The binder covered a largely hydrophobic patch of strands, edged by polar loops, on the CRISPR-associated endoribonuclease Cas2. All structures, and every gain or loss described here, were computational estimates rather than measurements.

Target sequence: MRNRYIVAYDVSDGKRLRRVFKKMNGFGDALQYSVFACDLSSKERVLMEEALTEIINLKEDRVIIIDIGPVEGRGGGVMRTLGRQTSPREREALVV

Starting binder sequence: MKKKKKKLKKQFKESMQILKKIKESILKDVKDPELKEIISEVYEVFVNQFKRNAERFEFVDGAEEEVFSMKYVFELVIESREKQ

Predicted structure:
Amino acid sequence: MRNRYIVAYDVSDGKRLRRVFKKMNGFGDALQYSVFACDLSSKERVLMEEALTEIINLKEDRVIIIDIGPVEGRGGGVMRTLGRQTSPREREALVV
Amino acid sequence: MKKKKKKLKKQFKESMQILKKIKESILKDVKDPELKEIISEVYEVFVNQFKRNAERFEFVDGAEEEVFSMKYVFELVIESREKQ
Repeated sequence: MRNRYIVAYDVSDGKRLRRVFKKMNGFGDALQYSVFACDLSSKERVLMEEALTEIINLKEDRVIIIDIGPVEGRGGGVMRTLGRQTSPREREALVV
Repeated sequence: MKKKKKKLKKQFKESMQILKKIKESILKDVKDPELKEIISEVYEVFVNQFKRNAERFEFVDGAEEEVFSMKYVFELVIESREKQ
């Protein structure tokens, strides 16, 4: 089963930004430079999160991953955040 | 080169105003507090990266297209919640 995700990022370093952009083209399609639409299985979503974690600076950068639901069905709209956190209740256990 | 850079800075400022109005218009129609928070977070992440890119890459053409694409992004997020 595949879900559709909106992935948006704020990466402070230009070199890391280019690496994130290139990596994201392997998982989905850009809606614009820093926002992607990705149709992923749960396994592929985890692989994407791991790949991004290897690139970003977890204290300076931020990635938001929004699950907009099954490609064939109902959407959840669940938000995930990598890196700098704004709310503890939505924190991802990827860093820090 | 000063004339081109000045024009691009003006276009960027106008694009930021347009984006702010788009976000405000969308949030006006959203009733769900969780959805408001999601839209606000997506807006903030985009705005921060958009500003960094403008400063780092010398205010390139296409700022309006990027802002307009965010309207579509917000609509996708809203649509996913409203079909529940």

The binder's second helix ran across target A8, I64 and I66 toward the loop around D10 and S12, forming salt bridges from binder E41 to target R62 and from binder R52 to target D10. Its third helix lay against target L31, Q32, V35 and I68.

The first design changed I to V at position 38, N to P at 53, R to L at 81 and Q to R at 84. The predicted call was binding sharply down. Binder R84 gained hydrogen bonds to the target backbone at G75 and G76, but L81 gave up the one to target G77, and V38 lost target M79. Proline may also have distorted the second helix.

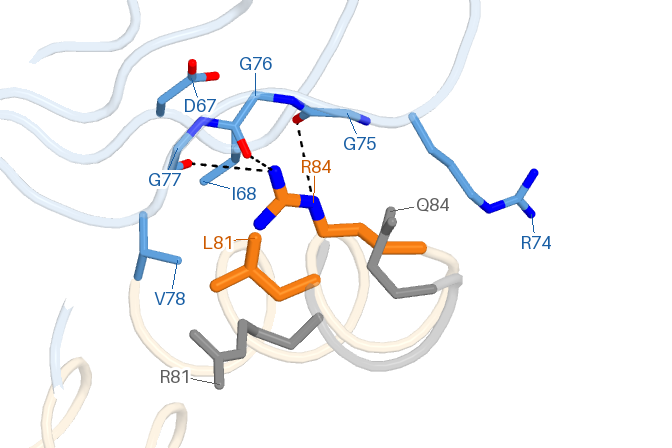
Q to R at 84 and R to L at 81 near target I68 and G75 to G77, with old side chains gray, new ones orange and target residues blue. In every panel, a dashed line is a polar contact in that particular model; the text counts only contacts that most of the models share.

Next came Q to V at position 49, N to D at 53, R to W at 56 and Y to F at 72. The model suggested that these greatly hindered recognition. The binder shifted, and its hydrogen bonds from positions 49 and 56 to the backbone of target V11 and S12 disappeared. Added hydrophobic contact apparently could not compensate.

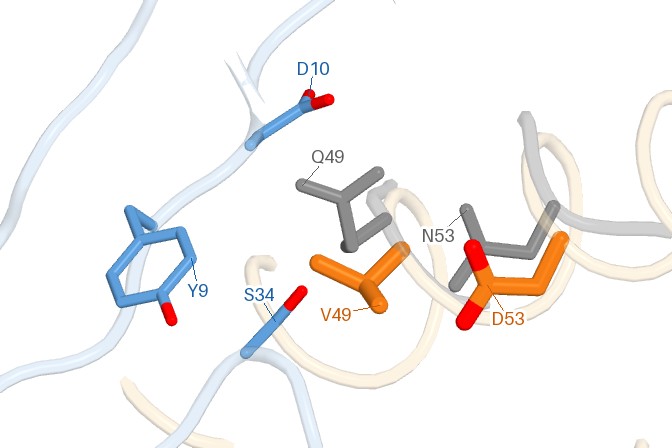
Q to V at 49 and N to D at 53, with target Y9, D10 and S34.

With K to Q at position 5, V to F at 42 and D to N at 61, predicted affinity improved on the starting design. Binder V42 had only grazed target I64 and I66, whereas the phenyl ring lay against both and reached A8 and V35. Positions 5 and 61 made no lasting contact, so filling this hydrophobic space was the likeliest explanation. All three mutations were carried forward.

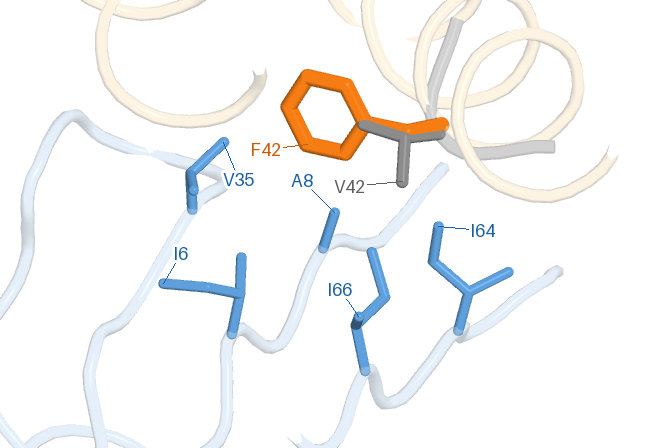
V to F at 42 among target I6, A8, V35, I64 and I66.

Introducing I to L at position 38, N to L at 53 and K to W at 83 lowered predicted affinity. Binder L38 kept target I66, L53 met target Y33, and W83 replaced a positive charge near target R74. These looked favorable, but the binder moved, and its Y72 and V73 lost target L31 and I6, respectively.

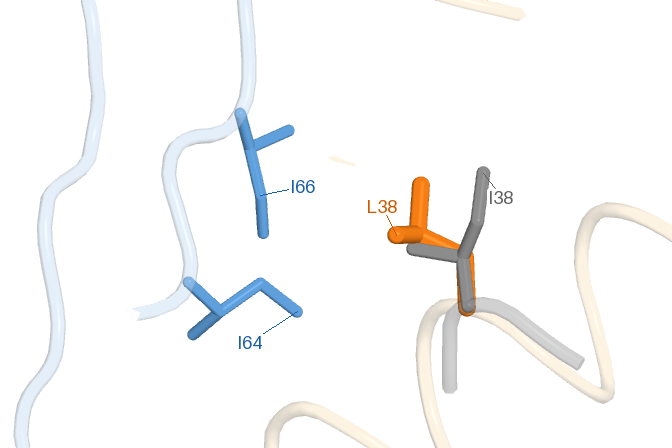
I to L at 38 beside target I64 and I66.

The mutations E to K at position 41, R to L at 52, N to S at 53 and S to V at 80 severely compromised modelled affinity. No reliable placement of the binder emerged. Both salt-bridging side chains had been replaced, and lysine would have faced the like-charged target R62, a plausible but untested cause.

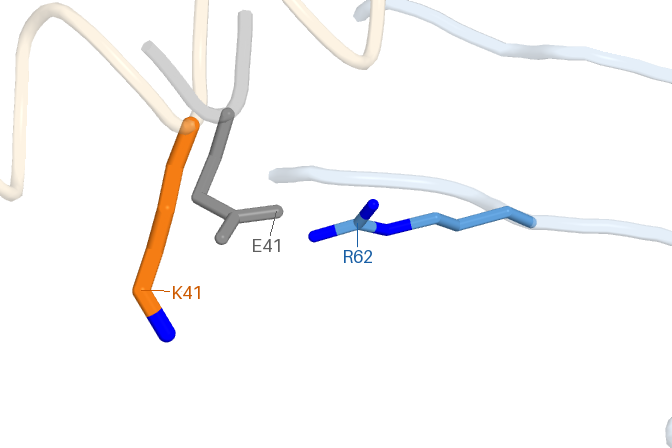
E to K at 41, superposed on the earlier pose, near target R62.

For the design with Q to V at position 49, R to F at 56 and S to T at 80, predicted affinity fell far below the best design so far. Again the binding position was uncertain. Neither valine nor phenylalanine could supply the side-chain hydrogen bonds previously made to the target's V11 and S12 backbone.

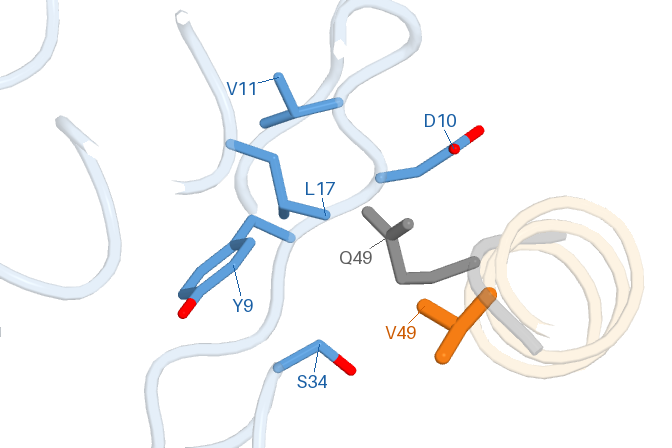
Q to V at 49, superposed on the earlier pose, near target D10, V11, L17 and S34.

For F to V at position 42, F to E at 57 and Y to W at 72, the predicted call was binding down. Binder W72 still touched target L31, and position 57 stayed off the interface. V42, however, lost target A8 and V35 and merely brushed I64 and I66, supporting the inferred value of the ring.

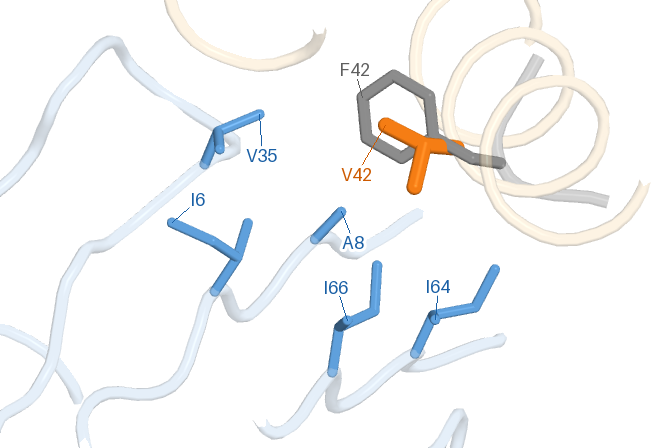
F to V at 42 among target A8, V35, I64 and I66.

The model suggested that Q to Y at position 49, alone, greatly hindered recognition. Tyrosine kept contact with target D10, L17 and S34 and added Y33, but the hydrogen bond to the target's V11 backbone vanished and the binder shifted. Glutamine's reach and amide group seemed to matter more than extra surface.

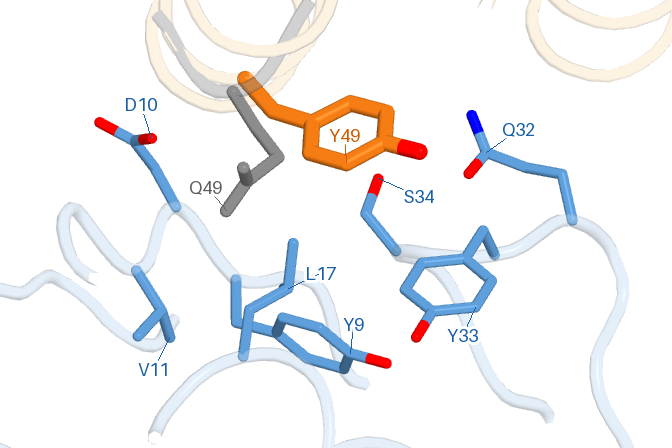
Q to Y at 49 near target D10, V11, L17, Y33 and S34.

With F to K at position 68, predicted affinity improved on the best design so far, and the mutation was kept. Neither side chain made steady contact with the target, so the contacts did not explain the gain. Lysine may simply have suited the binder's surface better.

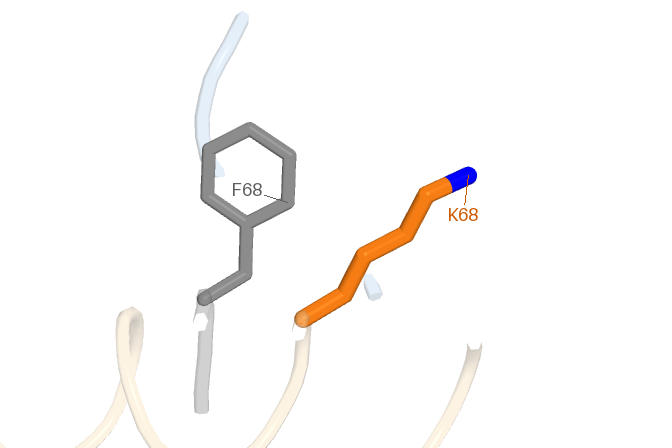
F to K at 68, with no target residue close enough to draw.

Introducing E to M at position 44, V to L at 73 and L to F at 76 lowered predicted affinity. Binder F76 added target R4 and I6 to its contact with I68, while L73 traded target I6 for L31. The binder moved and its V77 lost target I66, suggesting that the larger side chains had displaced the third helix.

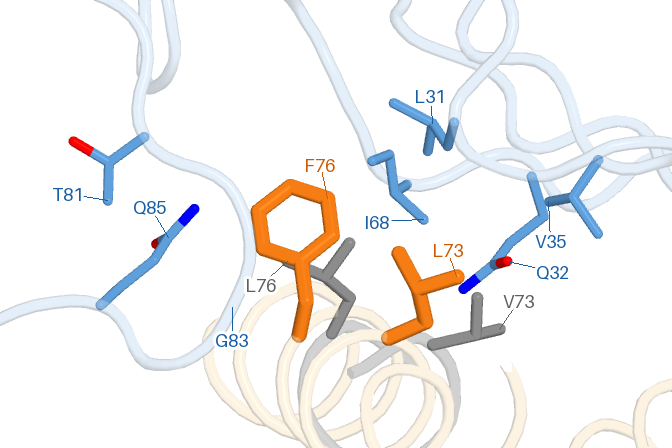
L to F at 76 and V to L at 73, with target L31, V35 and I68.

The mutation V to P at position 60 compromised modelled affinity. This binder loop residue newly touched target Y33, but binder R56 lost target G14. Proline's rigid backbone may have disturbed the end of the neighboring helix.

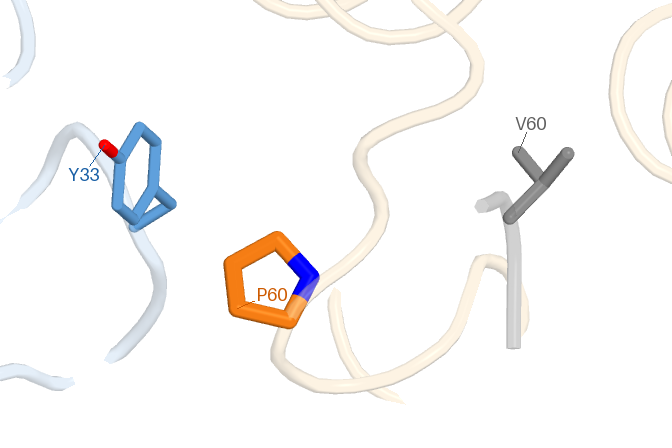
V to P at 60 beside target Y33.

For the design with E to D at position 44, N to G at 48, S to V at 69 and V to I at 77, predicted affinity rose above the best design so far. Binder S69 had touched only target Q32, whereas valine also reached the hydrophobic L31 and V35. Binder I77 retained target I66, D44 remained marginal, and G48 largely withdrew from target D10. Valine offered a plausible explanation, though it was never tested alone. All four mutations were retained.

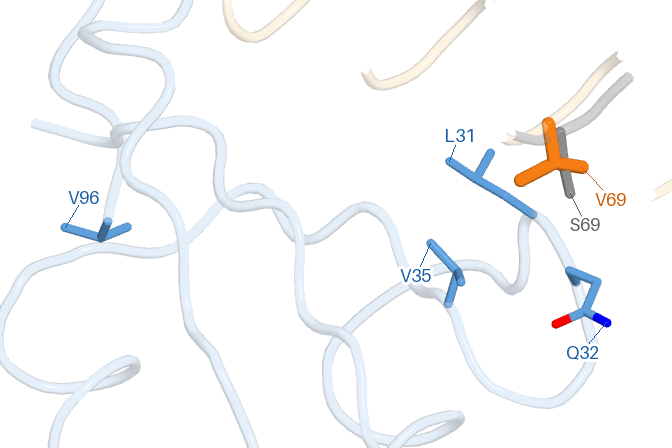
S to V at 69 near target L31, Q32 and V35.

For F to H at position 42, the predicted call was binding sharply down. Histidine still met target V35, I64 and I66 but lost A8. A smaller, polar ring probably filled the space less well and was costly to bury among hydrocarbon side chains.

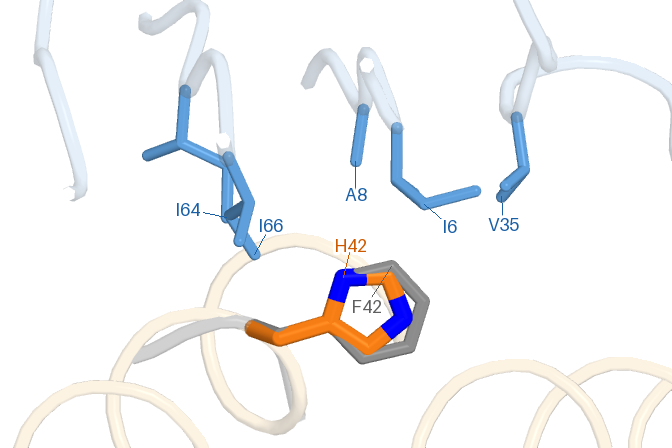
F to H at 42 among target A8, V35, I64 and I66.

The model suggested that V to F at position 45, R to H at 52 and L to V at 76 greatly hindered recognition. Binder F45 reached the same target residues as valine, but its bulk may have forced the accompanying shift, which broke the salt bridge to target R62. Binder H52 kept a hydrogen bond to target D10 without the salt bridge, and V76 traded target I6 for I68.

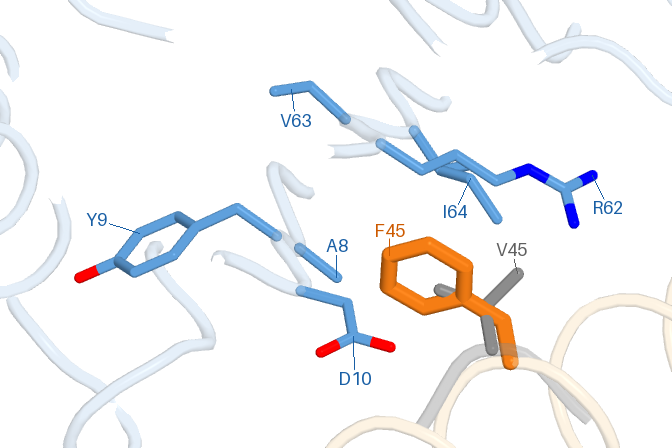
V to F at 45 near target A8, Y9, D10, R62 and I64.

With F to R at position 42, V to F at 45, G to N at 48 and Q to L at 49, predicted affinity declined steeply from the best design so far. Binder R42 put a charge at the hydrophobic patch and retained only target I66, while L49 lost the hydrogen bonds to target D10 and V11. As before with F45, the binder shifted and the salt bridge to target R62 broke.

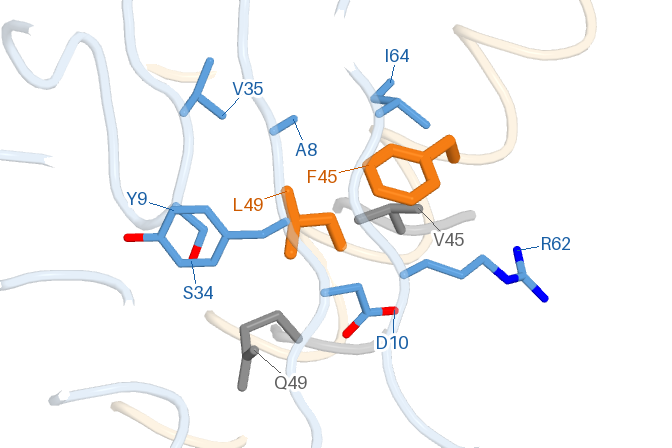
V to F at 45 and Q to L at 49, with target A8, D10, S34 and R62.

Introducing E to I at position 41, F to I at 42, R to M at 52 and L to E at 76 greatly lowered predicted affinity. Both original salt bridges disappeared, binder I42 touched only target I66, and the binder moved. A new salt bridge from binder E76 to target R74 apparently could not offset these losses.

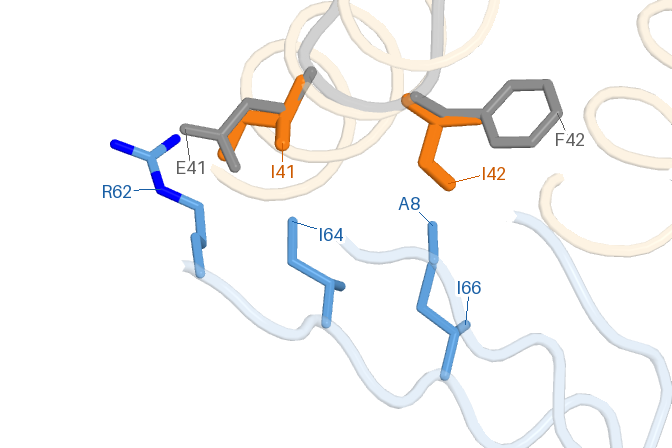
F to I at 42 and E to I at 41, with target A8, R62, I64 and I66.

The mutations Q to V at position 49, V to A at 73 and E to D at 79 severely compromised modelled affinity. Binder V49 lost target L17 and the hydrogen bonds to D10 and V11, echoing earlier replacements of this glutamine. Binder A73 scarcely reached target I6, and position 79 stayed clear of the target.

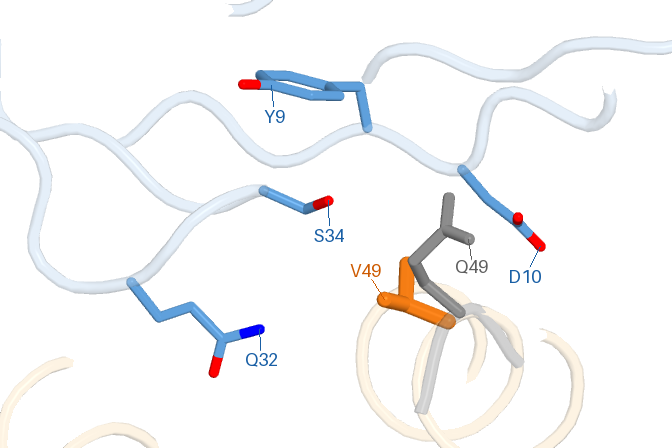
Q to V at 49 near target Y9, D10, Q32 and S34.

The best design overall combined K to Q at position 5, V to F at 42, E to D at 44, N to G at 48, D to N at 61, F to K at 68, S to V at 69 and V to I at 77. It was predicted to bind far better than the start, with a confidently modelled interface.

Final binder sequence: MKKKQKKLKKQFKESMQILKKIKESILKDVKDPELKEIISEFYDVFVGQFKRNAERFEFVNGAEEEVKVMKYVFELIIESREKQ

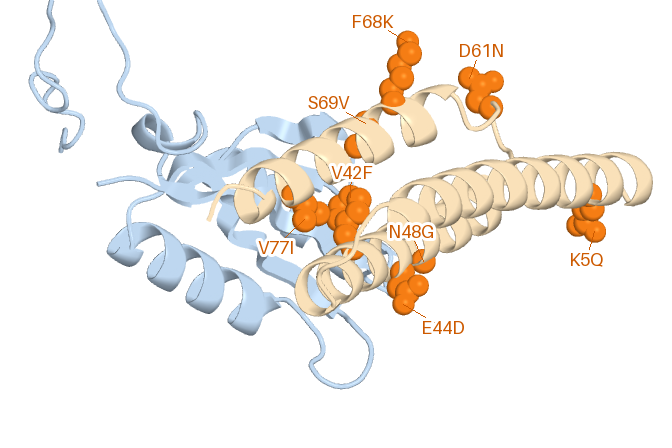
The final complex, with the target pale blue, the binder pale orange and mutated side chains as orange spheres.

The predictions favored a closely fitted hydrophobic center held by polar contacts at its edge. The clearest preferences were phenylalanine at binder position 42, against target A8, V35, I64 and I66, and glutamine at 49, bonded to the target's V11 backbone. Evidence from combined mutations also favored a compact valine at 45, an acid at 41 facing target R62, and arginines at 52 and 56 for target D10 and the S12 backbone. Moderately sized aliphatic side chains suited binder positions 38, 69, 73, 76 and 77, covering target I6, L31, V35 and I66, while lysine was preferred to phenylalanine at binder 68, off the interface. The predictions argued against polar or smaller residues at 42, extra bulk at 45, proline at 60, and trading the edge's hydrogen bonds and salt bridges for hydrophobic contact.